Swapping residues in a minibinder for an alphaproteobacterial response regulator

The target is a response regulator from Alphaproteobacteria, possibly a single domain of the protein.

Target sequence: MTGPLFQKHILTVEDEPLVAMLLEDMLEQEGAIVVGPSMRLDQAMELAQTRKIDAAILDVNLGGQNSFALAELLKERGVPHLFVTGYGESVRSEAQTDAPILAKPFRVTEVRDVLVRLLSETAGR

Starting binder sequence: SVKRLAAAIRPFLEIPDPERLASLNETIRQLFELASPARMKRLFSELPGEERVADMTPDEVAARYRALARDQAAFVREIKENLAPQ

The two are predicted to dock like this:
């Protein structure tokens, strides 16, 4: 399979196990390389600093911690990312408004399409 | 793996928020659509109370649980009736 996510390294940070499994299954079907999935912010920060990452999917809330520090690290490293929010969560004020935001429940095709767009925009640089 | 599925379901059994239950159901529906029939049979063979899965082919298991997951109201009722303590 040679689609636009083929062999791209996608960091997945999600603390709900079924959602993490769904994202992992979609990414594997697209031929991507899943980094993680990580359910913990400290583990995700380690992966972001030590692994090759082409794009990231970030749950906003990881067990009461937000993922905004991780998003800043990824931005500093030139890694595009999108946020995923739980029902009723707010990503106002402290979040970067430039990153795409998808609410749960999402369709995995929406995540795939956002990732493709993000990678296309980064490659154009 | 199957242990990840069991761990994901356990918090659902405690005190599910209805909106969270609906979100969980949609996630499961999509997961079942992506999973191969063989993976689905493996997953459901390890859940307690699903002895009849052993007698079903992978295609039969996939068809049954994909259909169940698509009917969100029936799926929520099935979960509450079959996984709640009496």
């Amino acid at each position: 399979m040679t689609g636009p996510l083929f062999q791209k390294h996608i960091l997945t940070v999600e603390d709900e196990p079924l959602v993490a499994m769904l994202l992992e299954d979609m990414l594997e079907q697209e031929g991507a390389i899943v980094v993680g999935p990580s359910m913990r912010l400290d583990q995700a920060m380690e992966l972001a600093q030590t692994r090759k990452i082409d794009a990231a999917i970030l749950d906003v809330n990881l067990g009461g911690q937000n993922s905004f520090a991780l998003a800043e690290l990824l931005k500093e490293r030139g890694v595009p990312h999108l946020f995923v929010t739980g029902y009723g969560e707010s990503v106002r004020s402290e979040a970067q408004t430039d990153a795409p935001i998808l609410a749960k429940p999402f369709r995995v095709t929406e995540v795939r399409d956002v990732l493709v767009r993000l990678l296309s925009e980064t490659a154009g640089r | 793996s199957v242990k990840r599925l069991a761990a994901a379901i356990r918090p659902f059994l405690e005190i599910p928020d209805p909106e969270r239950l609906a979100s969980l159901n949609e996630t499961i529906r999509q997961l079942f659509e992506l999973a191969s029939p063989a993976r689905m049979k493996r997953l459901f063979s390890e859940l307690p109370g699903e002895e009849r899965v052993a007698d079903m082919t992978p295609d039969e298991v996939a068809a049954r649980y994909r259909a169940l997951a698509r009917d969100q109201a029936a799926f929520v009722r099935e979960i509450k009736e079959n996984l709640a303590p009496q």

Every structure and every effect on binding described here comes from computation rather than from experiment.

1. What does Leu31→Lys do in the binder's second helix? The starting design has no reliable placement on the target, so Leu31 has no known partners. Prediction: The swap is predicted to destabilize the complex. This candidate cannot be placed reliably either, leaving no contacts to explain the result. The starting design remains the parent sequence, the one on which the next swap is made.

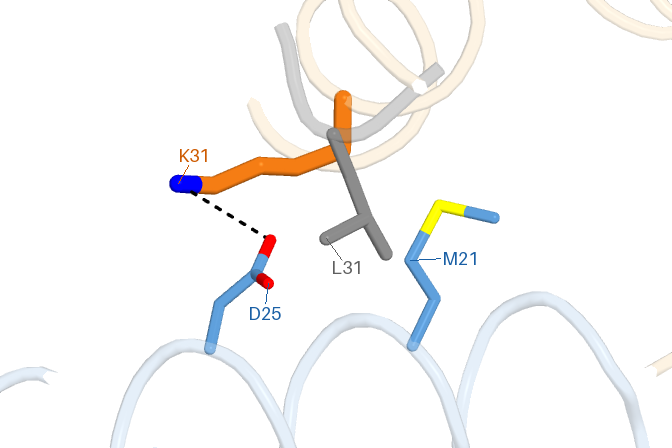
Leu31→Lys near target Met21 and Asp25, with the old binder laid onto the new pose; close-ups show the old side chain in gray, the new one in orange and target residues in blue. Throughout, dashed lines are the polar contacts of just the one model drawn; only those that persist from model to model count as bonds in the text.

2. What about Glu26→Phe, in the same helix, where the glutamate likewise has no identifiable partner? Prediction: This swap is predicted to stabilize the complex, and the candidate becomes the parent sequence. The binder now has a credible position, with its Phe26 resting against target Pro105, Phe106 and Arg107. An aromatic ring probably suits this loop because it can cover the proline and the nonpolar parts of its neighbors, which a charged glutamate does poorly.

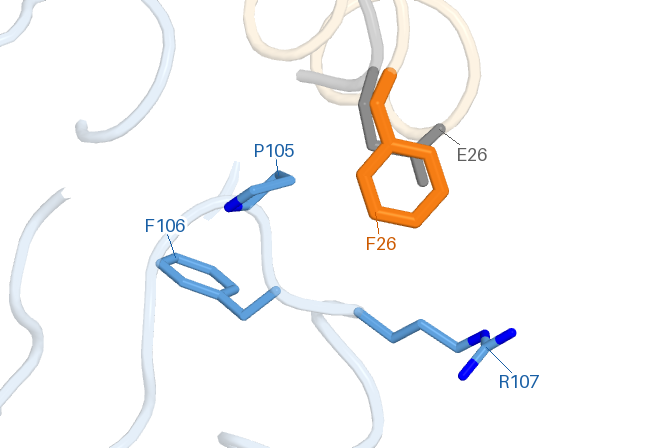
Glu26→Phe beside target Pro105, Phe106 and Arg107.

3. How does Thr27→Val fare, given that the binder's threonine touches target Leu18 and Leu22? Prediction: The complex is predicted to be strongly destabilized, and the binder loses its defined position. Valine is about the size of threonine and would seem a natural partner for leucines, so the contacts do not explain this. The parent sequence keeps Thr27.

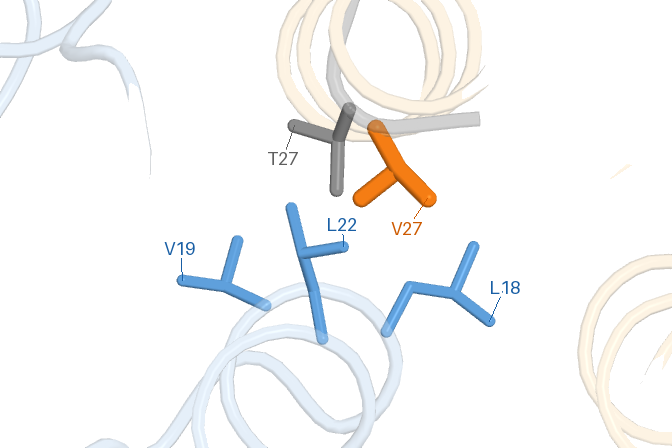
Thr27→Val beside target Leu18, Val19 and Leu22.

4. What comes of Ala63→Glu in the binder's fourth helix, where the alanine makes no lasting contact with the target? Prediction: Modelled stability is essentially unchanged. The glutamate also stays clear of the target, which probably explains why the added charge matters so little. The swap is not carried forward from this candidate.

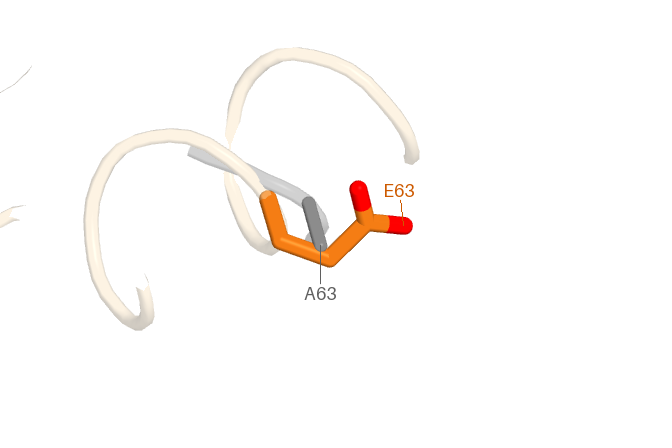
Ala63→Glu, with no target residue close enough to draw.

5. What happens when Pro48→Val, Asp55→Ser and Ala63→Glu are made together? These binder residues lie in the third helix, a loop and the fourth helix, and none consistently touches the target. Prediction: The trio is predicted to stabilize the complex, and all three swaps enter the parent sequence. The new residues are also away from the interface, so any benefit is presumably indirect, perhaps through the binder's own fold. Ala63→Glu did little alone, but no single swap can be credited.

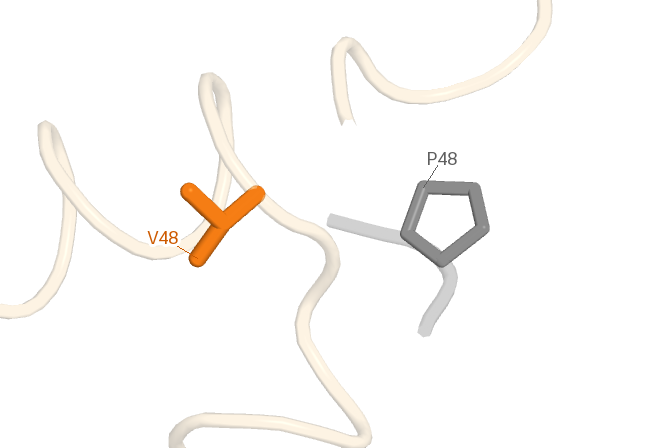
Pro48→Val, with the old binder laid onto the new pose and no target residue close enough to draw.

6. What is the effect of Gln30→Asp? The binder's glutamine, in the second helix, lies against target Leu22 and Arg107 and hydrogen-bonds to the backbone of target Phe106 and Val108. Prediction: The swap is predicted to destabilize the complex sharply, with no dependable binding position left. Aspartate is shorter and lacks the amide's hydrogen-bond donor, so it probably cannot reproduce the backbone bonds, even with a positive arginine nearby. Gln30 stays.

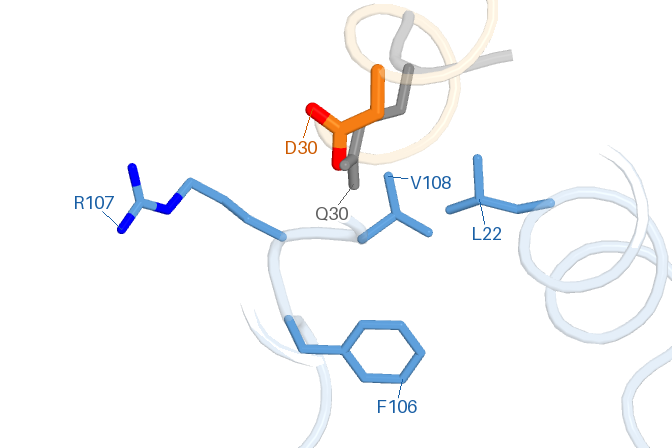
Gln30→Asp, laid onto the parent's pose, with target Leu22, Phe106, Arg107 and Val108.

7. And Gln30→Val, which puts a small nonpolar side chain where the binder's glutamine meets target Leu22 and the Phe106 to Val108 stretch? Prediction: A large destabilization is predicted, and again the binder finds no settled position. Valine's side chain cannot form hydrogen bonds. Together with the aspartate result, this suggests that the site needs both the reach and the amide of glutamine, which the parent sequence retains.

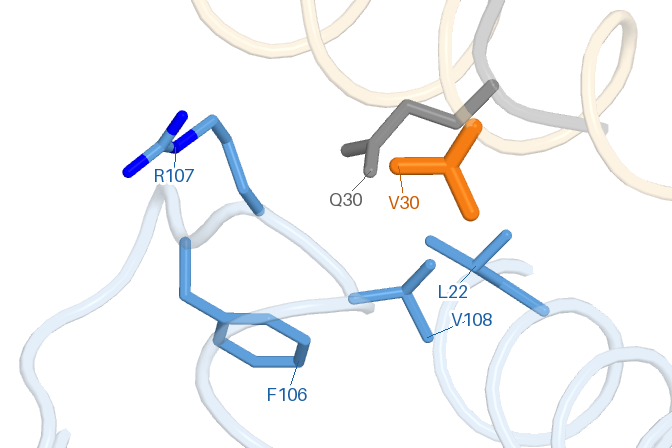
Gln30→Val, laid onto the parent's pose, with target Leu22, Phe106, Arg107 and Val108.

8. What do Phe26→Gln, Gln30→Met and Leu31→Met do as a group? In the parent sequence, Phe26 covers target Pro105 to Arg107, Gln30 bonds to the target backbone, and Leu31 touches target Leu18, Met21 and Leu22. Prediction: Together they are predicted to destabilize the complex severely, leaving its arrangement uncertain. The candidate gives up an aromatic ring, a bonding amide and a branched nonpolar side chain at once. Any of these losses could contribute, and none of the swaps is kept.

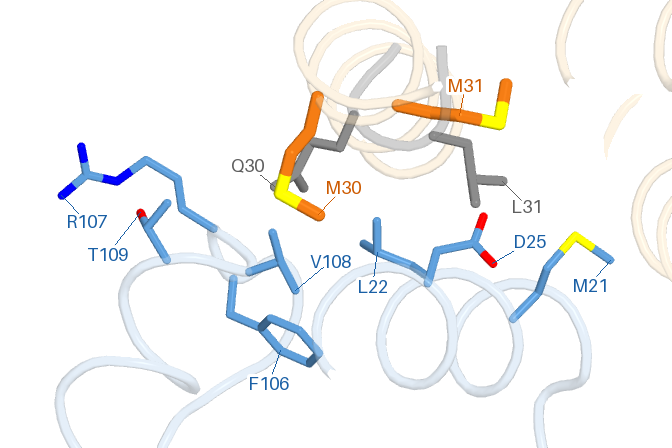
Gln30→Met and Leu31→Met, laid onto the parent's pose, with target Met21, Leu22, Asp25, Phe106, Arg107, Val108 and Thr109.

9. How does the complex respond to Leu34→Lys, further along the binder's second helix, where the leucine contacts target Asp25 and Met26? Prediction: Destabilization is predicted, so Leu34 stays. The lysine only grazes target Gln29 and forms no salt bridge with Asp25. Binder Leu24 loses target Leu18, and binder Leu31 loses Leu18 and Met21, while binder Phe12 picks up Leu18. Leucine's compact shape probably seats this end of the helix better than a long, flexible chain.

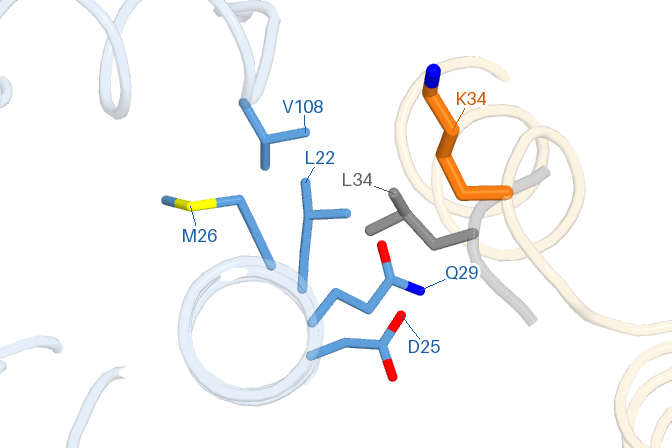
Leu34→Lys among target Leu22, Asp25, Met26, Gln29 and Val108.

10. What follows from Leu31→Ala, which shortens the binder side chain lying against target Leu18, Met21 and Leu22? Prediction: The complex is predicted to be greatly destabilized, and the binder can no longer be placed with confidence. A lone methyl group probably leaves this nonpolar patch uncovered. The parent sequence keeps Leu31.

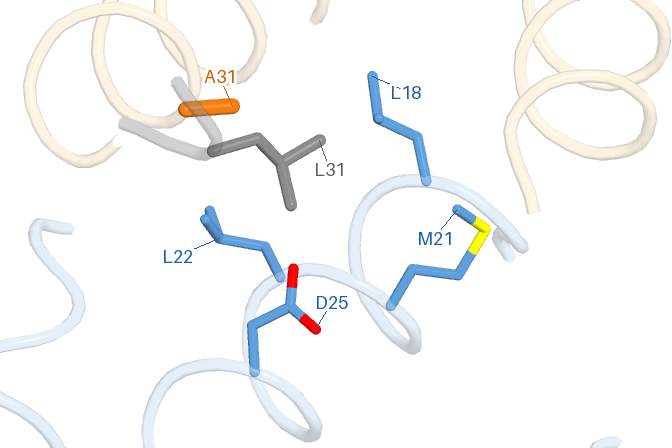
Leu31→Ala near target Leu18, Met21, Leu22 and Asp25.

11. What does Thr27→Val do now that the parent sequence carries Val48, Ser55 and Glu63? The binder's threonine still touches target Leu18 and Leu22. Prediction: Here the swap is predicted to stabilize the complex strongly, and it joins the parent sequence. Val27 keeps both leucines and adds target Val19. Binder Ala8 gains target Met21, and binder Arg20 forms a salt bridge with target Glu16, though binder Leu31 lets go of Leu18. A methyl in place of a hydroxyl plausibly suits this nonpolar patch. Yet the same swap had the opposite outcome in candidate 3, so the benefit apparently depends on the distant swaps, in a way the contacts do not explain.

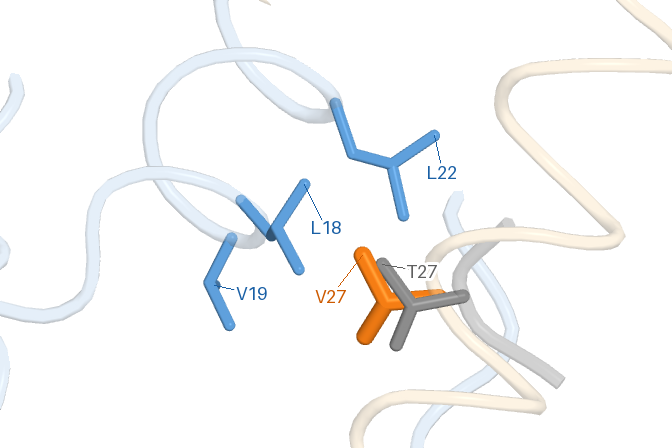
Thr27→Val beside target Leu18, Val19 and Leu22.

12. What about Leu34→Met, which trades the binder's branched side chain at target Asp25 and Met26 for an unbranched nonpolar one? Prediction: The swap is predicted to destabilize the complex heavily, with no trustworthy arrangement remaining. Nonpolar character alone seems insufficient. Methionine, like lysine, is longer and more flexible than leucine, which again suggests that shape matters. Leu34 is retained.

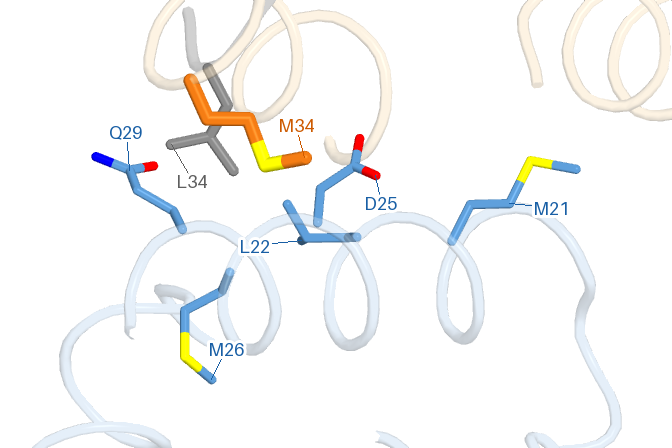
Leu34→Met, laid onto the parent's pose, with target Met21, Leu22, Asp25, Met26 and Gln29.

13. How does Leu34→Met fare alongside Phe75→Trp and Lys80→Arg? Binder Leu34 meets target Asp25 and Met26, while the other two sit in the fifth helix without lasting target contacts. Prediction: This candidate is also predicted to destabilize the complex greatly and has no reliable placement. Leu34→Met did as much alone, so the other swaps offer no evident rescue, and their own effects are unknown. The parent sequence is unchanged.

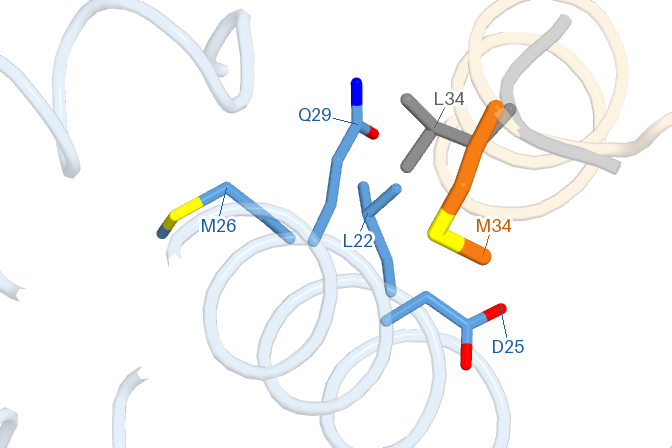
Leu34→Met, laid onto the parent's pose, with target Leu22, Asp25, Met26 and Gln29.

14. What is the result of Pro85→Arg in the binder's C-terminal tail, where the proline has no regular target partner? Prediction: The swap is predicted to destabilize the complex and is dropped. The arginine finds no partner either, but the interface shifts. Binder Ala8 trades target Met21 for Pro17, binder Glu19 loses target Tyr87, and binder Val27 loses target Val19. Why so remote a swap should cause this is unclear.

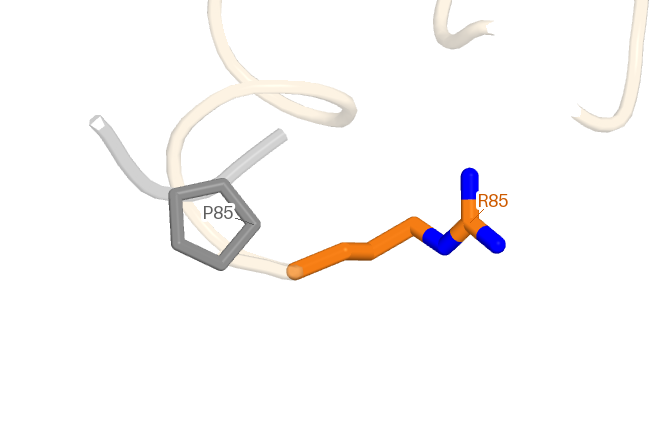
Pro85→Arg, with the old binder laid onto the new pose and no target residue close enough to draw.

15. What happens with Leu34→Met, Phe44→Ile and Ser45→Thr combined? Binder Leu34 touches target Asp25 and Met26, whereas the other two, in the third helix, stay off the target. Prediction: A large destabilization is predicted, and the parent sequence stands. Met34 does contact Asp25 and Met26 and even reaches target Gln29, while Ile44 and Thr45 remain outside the interface. However, binder Ala8 loses target Met21 and binder Val27 loses target Val19. The longer side chain may nudge the binder out of its seat, although the other swaps could contribute.

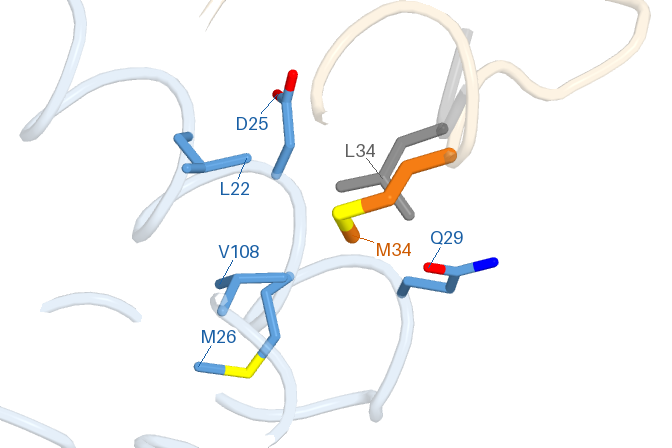
Leu34→Met among target Leu22, Asp25, Met26, Gln29 and Val108.

16. What does Ala8→Leu do in the binder's first helix, where the alanine sits against target Leu18 and Met21? Prediction: The complex is predicted to be strongly destabilized, so Ala8 stays. Leu8 touches target Pro17 and Leu18 but not Met21. Binder Leu31 gains target Asp25, and binder Glu33 forms a salt bridge with target Arg107. Meanwhile, binder Arg20 loses its salt bridge to target Glu16, binder Glu19 loses target Tyr87, and binder Phe26 loses Arg107. The extra bulk probably tilts the binder where only a small side chain fits.

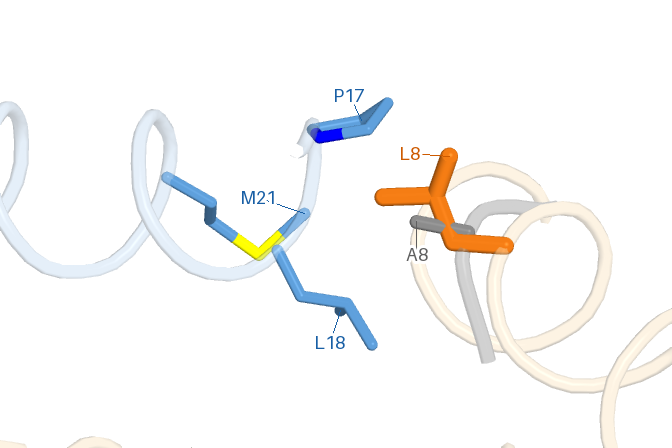
Ala8→Leu near target Pro17, Leu18 and Met21.

17. How does Leu31→Lys fare in the current parent sequence, where the leucine lies against target Met21 and Leu22? Prediction: The swap is predicted to destabilize the complex severely, and the binder loses its defined position. A charged side chain is probably costly on this nonpolar patch, despite target Asp25 nearby. With the alanine result, this suggests that the position needs both bulk and nonpolar character. Leu31 stays.

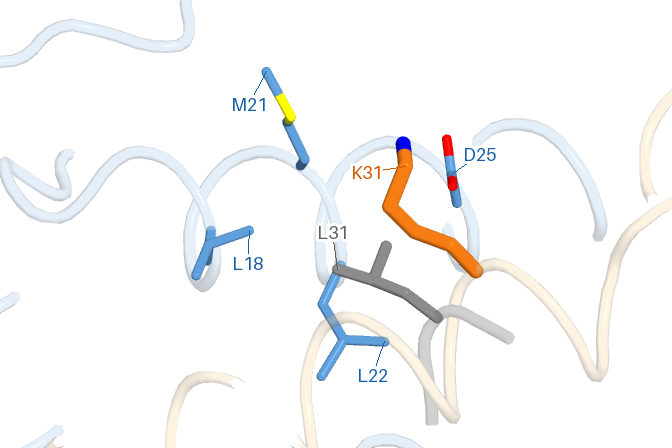
Leu31→Lys, laid onto the parent's pose, with target Leu18, Met21, Leu22 and Asp25.

The best design overall is candidate 11, which carries Glu26→Phe, Thr27→Val, Pro48→Val, Asp55→Ser and Ala63→Glu. Its complex is confidently modelled and is predicted to be far more stable than that of the starting design.

Final binder sequence: SVKRLAAAIRPFLEIPDPERLASLNFVIRQLFELASPARMKRLFSELVGEERVASMTPDEVAERYRALARDQAAFVREIKENLAPQ

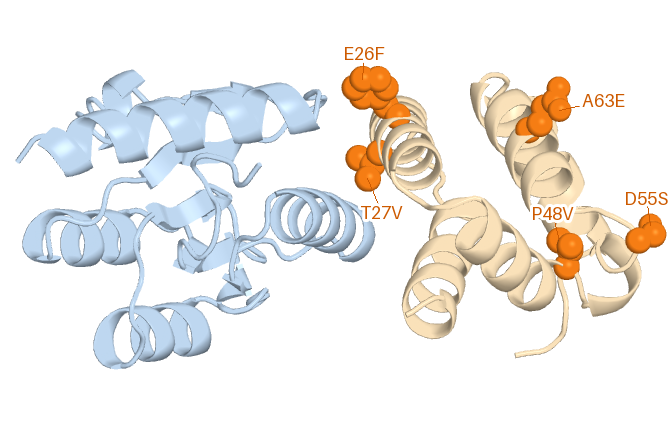
The whole final complex, with the target in pale blue, the binder in pale orange and side chains that differ from the start as orange spheres.

What does this target want from a binder? The predictions favor a helix that covers the nonpolar patch at target Leu18, Val19, Met21 and Leu22 while also engaging the stretch from Pro105 to Val108. On the binder, that means an aromatic ring at position 26, a glutamine at 30 to bond with the target backbone, and leucines at 31 and 34. Valine is favored at 27, though only with the distant swaps at 48, 55 and 63 in place, and position 8 does better with alanine than with leucine.

Binder Leu24 and Ile28 add contacts with target Leu18, Arg4 and Leu5 with target Met21, and Glu19 with target Tyr87. Salt bridges join binder Arg20 to target Glu16 and binder Arg39 to target Asp25. None of these supporting positions was varied, so their importance is untested.

The predictions disfavor losing the amide at binder position 30, shrinking or charging 31, putting a long flexible chain at 34, and adding bulk at 8. They also favor judging each swap within its whole sequence, since residues far from the target can change the outcome.